Student: The target is an ArsR family transcriptional regulator from Spirochaetota: MNQATCCPDSLIESYAERLKVCGHPVRLKILCLIEKENACVSELWQCLQQSQPVISQHLAVLKNKGIVSSAVDGNRRIYSISDDFVKAIIKSFPHQV

The starting minibinder is: MSIEELWDRLDELTLLLFTEGEYMSEEEKRAVLEEAKRLTRELIERSSGDIRAWHERMMEFHEFALENLDKSMEQVVREFEEWLAQ

Tutor: All structures and outcomes here are computed predictions, not measurements.

Student: The first trial puts Ile3Val + Trp7Leu into the starting design, our template. Binder Ile3 touches target Asn75, and Trp7 lies against target Val41 and Arg77. Is binding impaired?

Tutor: Yes, it is predicted to be. Val3 shifts to target Val72, while Leu7 keeps Arg77 but misses Val41. Smaller side chains may fill this patch less well, though neither swap is isolated.

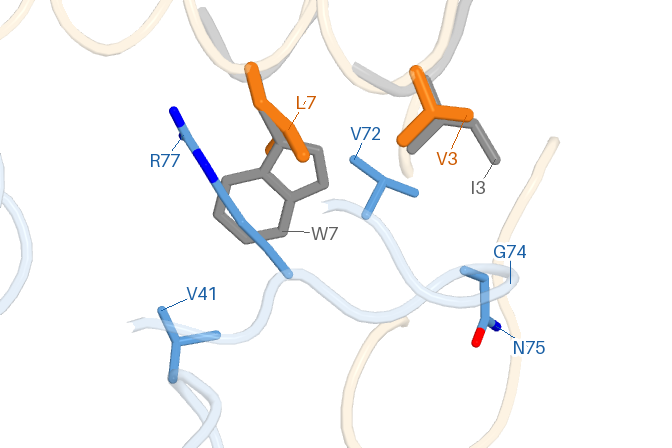
Ile3Val + Trp7Leu near target Val41, Val72, Asn75 and Arg77, with old side chains gray, new ones orange and target residues blue. Here and below, any dashes link polar atoms that lie close in one sampled model; the text follows the consensus of the predictions, so the two can differ.

Student: Binder Asp8 forms salt bridges with target Lys63 and Arg77, and Leu15 touches target Val61 and Asn64. What is the impact of Asp8Arg + Leu15Phe?

Tutor: Predicted binding strength decreases. Phe15 adds target Ala60, but Arg8 loses both bridges and probably suffers repulsion from those positive residues.

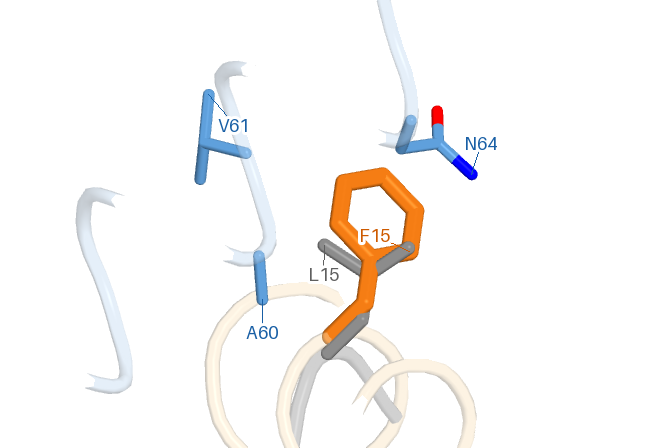
Leu15Phe beside target Ala60, Val61 and Asn64.

Student: Binder Asp11 also pairs with target Lys63 and Arg77. Would Asp11Tyr bind better or worse than the template?

Tutor: Far worse, in the prediction. Tyr11 rests against target Arg77 and hydrogen-bonds to Tyr79, but its salt bridges vanish. Negative charge appears important here.

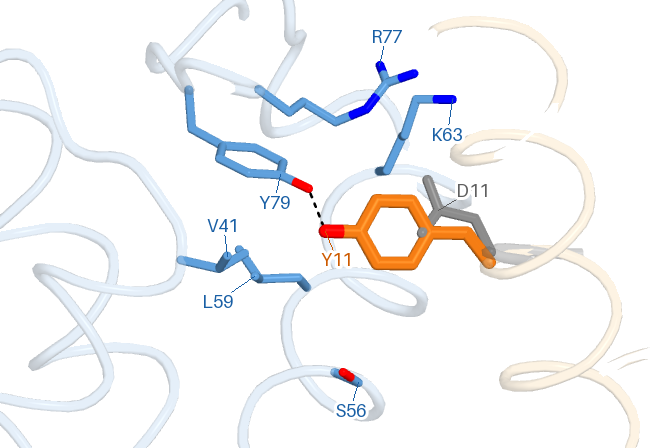
Asp11Tyr among target Lys63, Arg77 and Tyr79.

Student: Does Leu15Ser + Arg57Glu impair binding? Leu15 meets target Val61 and Asn64, and Arg57 meets target Gln52.

Tutor: Yes, modelled binding suffers. Ser15 hydrogen-bonds to target Asn64, and Glu57 to the backbone of target Gln52. These bonds may not repay the lost leucine packing.

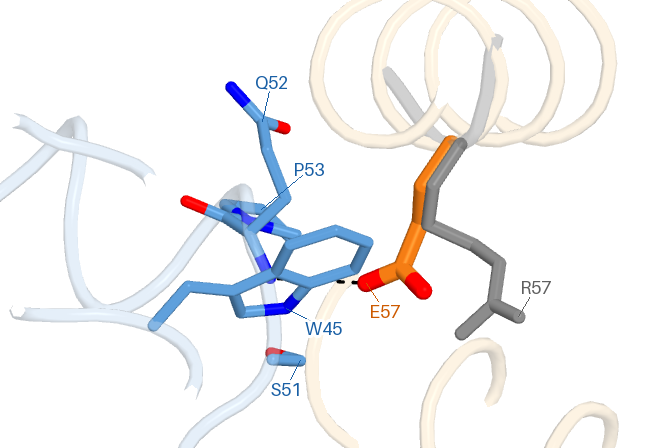
Arg57Glu near target Trp45 and Gln52.

Student: Binder Thr14 touches target Gln57, and Ser47, in a loop, touches target Asn75. What does Thr14Val + Ser47Thr do?

Tutor: Computed binding strength drops. Val14 moves to target Ser56, and Thr47 has no lasting partner. Either lost contact could contribute.

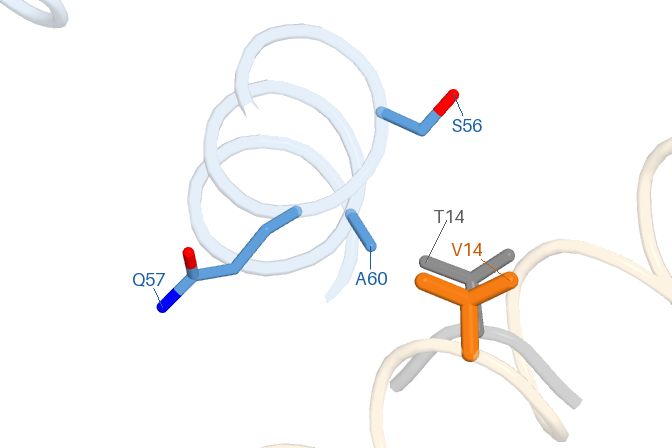
Thr14Val beside target Ser56, Gln57 and Ala60.

Student: Neither Glu12 nor Phe64 of the binder steadily contacts the target. Is Glu12Asp + Phe64Ile better or worse?

Tutor: Neither; the prediction is about the same, probably because both positions stay off the interface. Binder Asp50 lets go of target Ser42 at no evident cost.

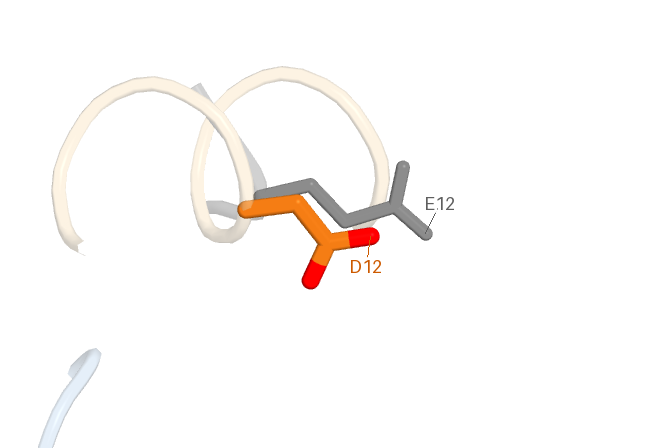
Glu12Asp, with no target residue close enough to draw.

Student: Binder Phe18 rests on target Gln57, and Phe61 on target Pro53. Is binding impaired by Phe18Asp + Phe61Met?

Tutor: Yes, it is expected to weaken. Both keep their partners, and Asp18 even adds a hydrogen bond. Losing broad aromatic surfaces may matter, but the contacts give no clear explanation.

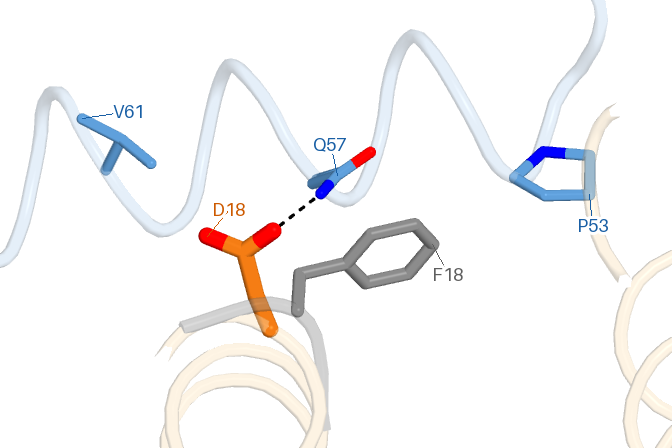
Phe18Asp near target Pro53, Gln57 and Val61.

Student: Identify the impact of Trp7Met alone, replacing the ring that touches target Val41 and Arg77.

Tutor: Predicted affinity falls. Met7 holds target Arg77 through packing and a backbone hydrogen bond, but loses Val41. A flexible chain seems a poor substitute for the wide ring.

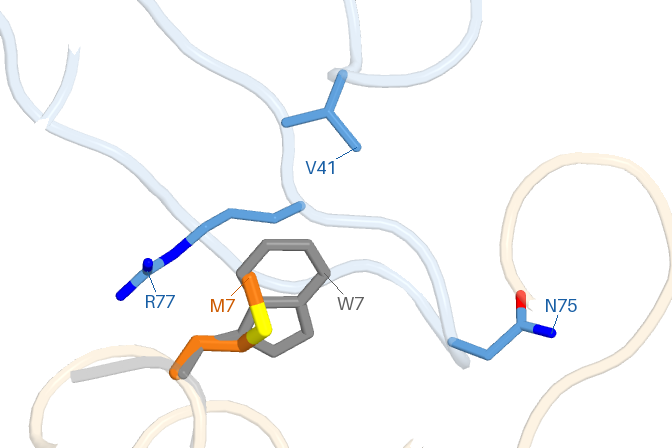
Trp7Met beside target Val41, Asn75 and Arg77.

Student: Trp7His + Glu81His changes that same tryptophan, plus a glutamate that hydrogen-bonds to target Ser51. Better or worse?

Tutor: Far worse, as modelled. His7 keeps target Arg77 but not Val41, and His81 only grazes target Gln49 and Ser51. Loosening two separate patches may explain the large drop.

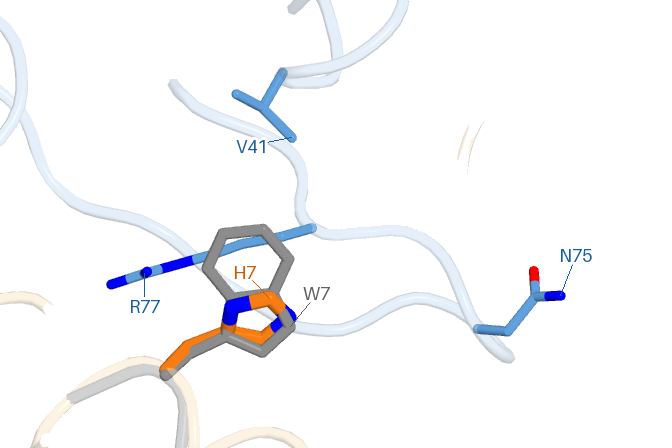
Trp7His beside target Val41, Asn75 and Arg77.

Student: Binder Glu4 touches target Val72 and makes a backbone hydrogen bond with Arg77, while Thr14 meets target Gln57. Does Glu4Met + Thr14Glu hurt binding?

Tutor: Yes, the predicted loss is large. Met4 lies against target Ala71 and Val72 without the Arg77 bond, and Glu14 hydrogen-bonds to target Ser56. Removing an acid near arginine could be costly, as could burying a new one.

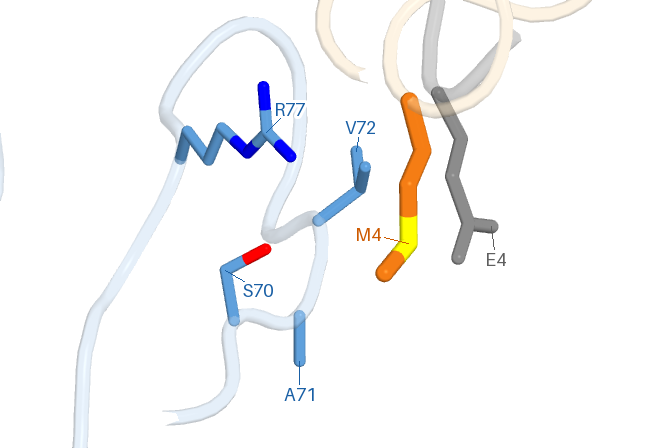
Glu4Met near target Ala71, Val72 and Arg77.

Student: Binder Trp54 nestles among target Val41, Trp45, Gln52 and Ile55, whereas Val77 hardly reaches the target. What is the effect of Trp54Asn + Val77Met?

Tutor: Modelled binding strength decreases. Met77 settles on target Pro53 and Val54, but Asn54 gives up target Val41 and Ile55, and binder Trp7 also loses Val41. Uncovering that valine may contribute, though either swap could be responsible.

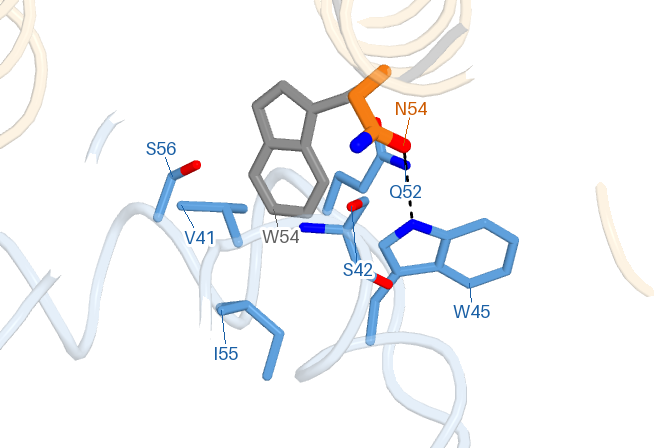
Trp54Asn among target Val41, Trp45, Gln52 and Ile55.

Student: Would Trp7Leu + Asp8Tyr bind better or worse? It replaces the ring on target Val41 and Arg77, and an acid bridging target Lys63 and Arg77.

Tutor: About the same, by prediction, so the template stays. Both new residues reach target Val72, and binder Phe18 and Thr19 gain target Ala60. Fresh packing may offset the lost bridges.

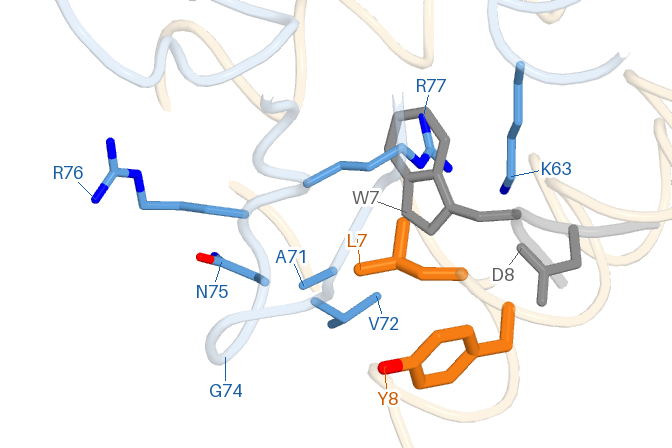
Trp7Leu + Asp8Tyr near target Lys63, Val72, Asn75 and Arg77.

Student: Binder Ile51 touches target Asn75 and Arg76, and Met58 spans target Gln52, Pro53 and Ser56. Is binding impaired by Ile51Tyr + Met58Val?

Tutor: Yes, in the prediction. Tyr51 adds target Cys40, Val41 and a bond to the Arg77 backbone, while Val58 keeps only target Gln52. Binder Thr14 and Ser47 lose their contacts, so the bulky ring may disturb the fit elsewhere.

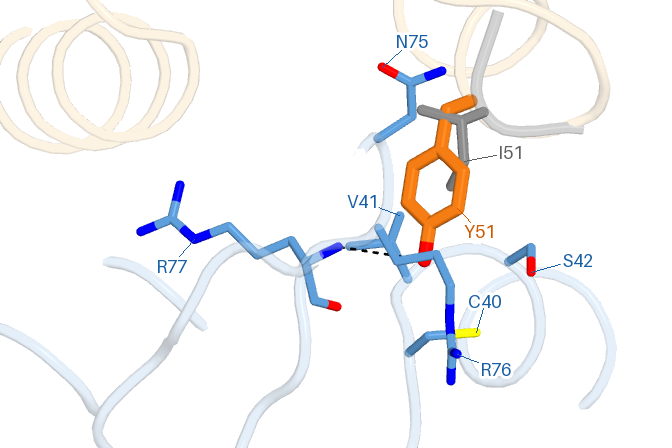
Ile51Tyr among target Cys40, Val41, Asn75, Arg76 and Arg77.

Student: Binder Phe80 covers target Pro53, and Glu81 hydrogen-bonds to target Ser51. Identify the impact of Phe80Val + Glu81Ser.

Tutor: Computed affinity decreases. Ser81 preserves the bond, but Val80 scarcely reaches the proline. Binder Leu84 picks up that contact, apparently without making up for the ring.

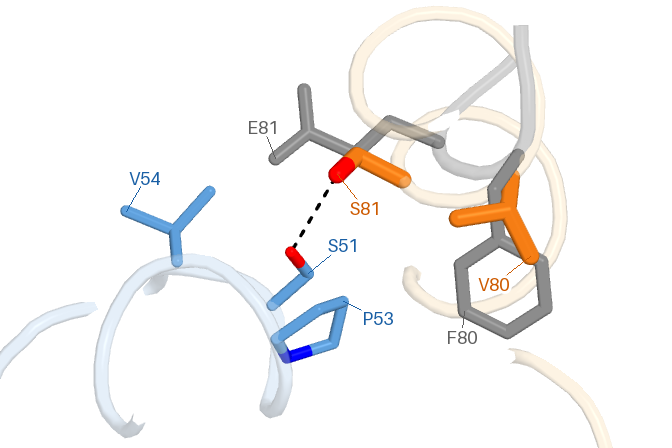
Phe80Val + Glu81Ser near target Ser51, Pro53 and Val54.

Student: Binder Glu12 has no steady partner, and Ile51 leans on target Asn75 and Arg76. Is Glu12Asp + Ile51Glu better or worse?

Tutor: Better, by prediction, and both swaps enter the template. Glu51 touches target Cys40 and Arg76 and takes over the hydrogen bond to target Ser42 from binder Asp50. It is the likelier contributor, since Asp12 stays off the interface, but it isn't tested alone.

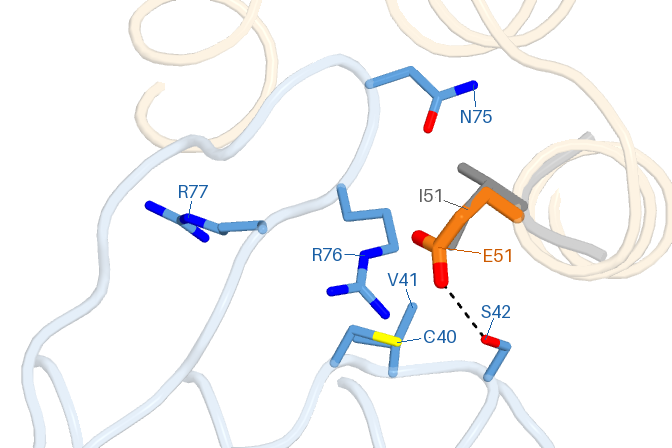
Ile51Glu near target Cys40, Ser42 and Arg76.

Student: On this template, does Trp54Asn alone impair binding? The ring touches target Val41, Trp45, Gln52 and Ile55.

Tutor: No, predicted binding is preserved, though the template keeps Trp54. This time Asn54 holds target Val41 as well as Trp45. The large ring seems dispensable here, so the earlier loss may reflect Val77Met or the different template.

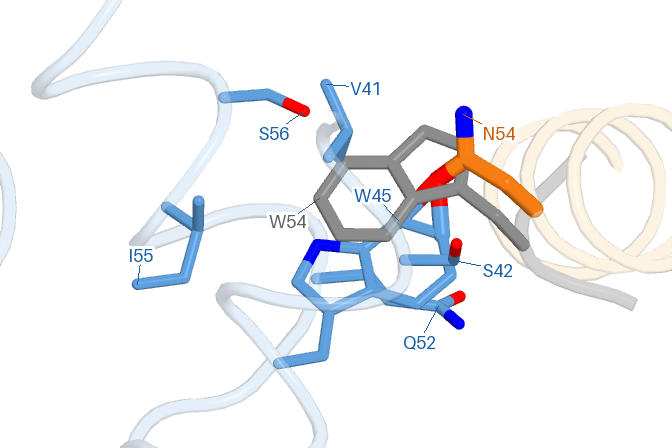
Trp54Asn beside target Val41, Trp45, Gln52 and Ile55.

Student: Binder Met58 lies across target Gln52, Pro53 and Ser56. How does Met58Thr affect binding strength?

Tutor: It is predicted to increase, and the swap joins the template. Thr58 hydrogen-bonds to target Gln52, while binder Trp54, Arg57 and Val77 gain target Ser56, Trp45 and Pro53, respectively. A short polar side chain may let its neighbours settle closer.

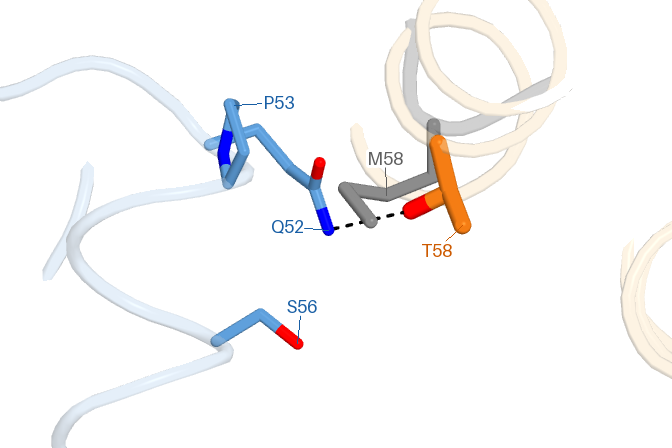
Met58Thr beside target Gln52, Pro53 and Ser56.

Student: Binder Asp11 bridges target Lys63 and Arg77, and Leu15 now touches target Ala60, Val61 and Asn64. Would Asp11Glu + Leu15Tyr do better or worse?

Tutor: Better, as computed, so the template takes both. Glu11 keeps the bridges and, presumably through longer reach, hydrogen-bonds to target Ser70 and Tyr79. Tyr15 keeps the packing and adds a hydrogen bond to target Asn64. Either or both may supply the gain.

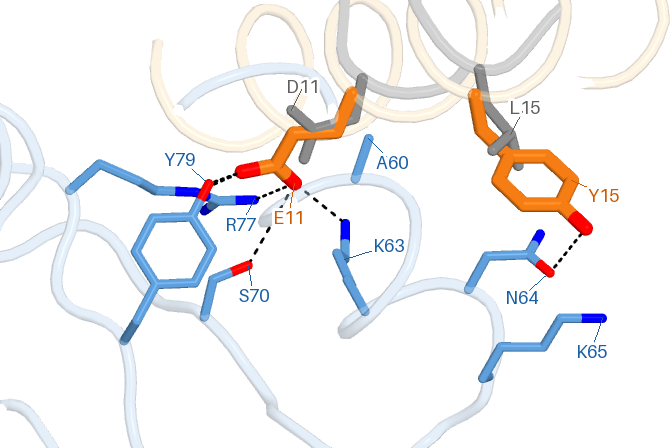
Asp11Glu + Leu15Tyr near target Lys63, Asn64, Ser70, Arg77 and Tyr79.

Student: Glu11 holds that network, while binder Glu51 bonds to target Ser42 and touches Asn75 and Arg76. Is binding impaired by Glu11Asp + Glu51Phe?

Tutor: Yes, severely, in the prediction. Asp11 keeps its bridges but loses target Ser70 and Tyr79. Phe51 packs widely but has no hydrogen bond to target Ser42, and binder Glu4 loses its bridge to target Arg77. Extra packing apparently cannot replace these polar links.

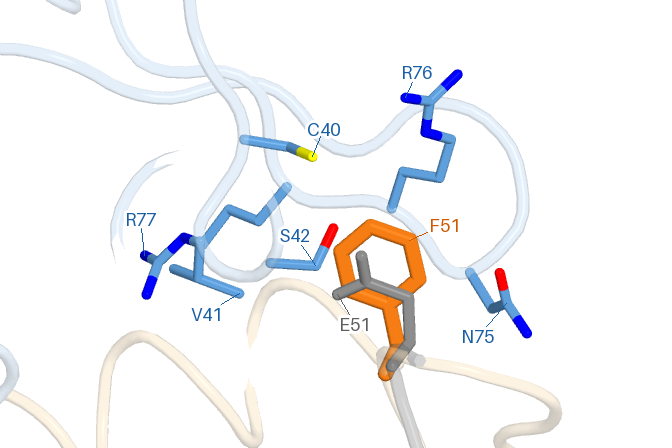
Glu51Phe among target Cys40, Val41, Ser42, Asn75 and Arg76.

Student: Which design is best overall?

Tutor: The one carrying Asp11Glu + Glu12Asp + Leu15Tyr + Ile51Glu + Met58Thr. It is predicted to bind far better than the start, with a confidently modelled interface. Its sequence is: MSIEELWDRLEDLTYLLFTEGEYMSEEEKRAVLEEAKRLTRELIERSSGDERAWHERTMEFHEFALENLDKSMEQVVREFEEWLAQ

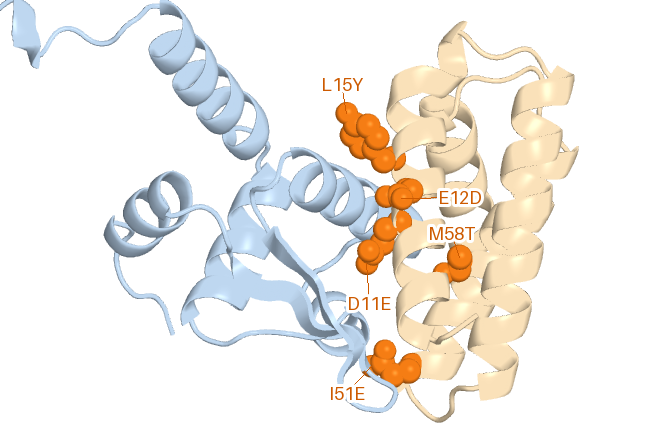
The final complex, with the target pale blue, the binder pale orange and side chains that differ from the start as orange spheres.

Student: So what does this target want from a binder?

Tutor: On the binder's first helix, the predictions favor acids at 4, 8 and especially 11, facing the positive patch of target Lys63 and Arg77. Glutamate at 11 also reaches target Ser70 and Tyr79. Around them, they favor aromatic packing: Trp7 on target Val41 and Arg77, Tyr15 on target Ala60, Val61 and Asn64, and Phe18 on target Gln57.

On the third and fourth helices, they favor hydrogen bonds from Glu51, Thr58 and Glu81 to target Ser42, Gln52 and Ser51, respectively, with binder Phe61 and Phe80 covering target Pro53. Binder Trp54 packs broadly, yet can give way to asparagine in one setting.

They argue against losing the charge at 11 or shrinking Trp7 without compensating contacts. With less certainty, because the swaps come in pairs, they also disfavor a positive charge at 8, an aromatic ring at 51, methionine at 4 with glutamate at 14, and removing the rings at 18, 61 or 80.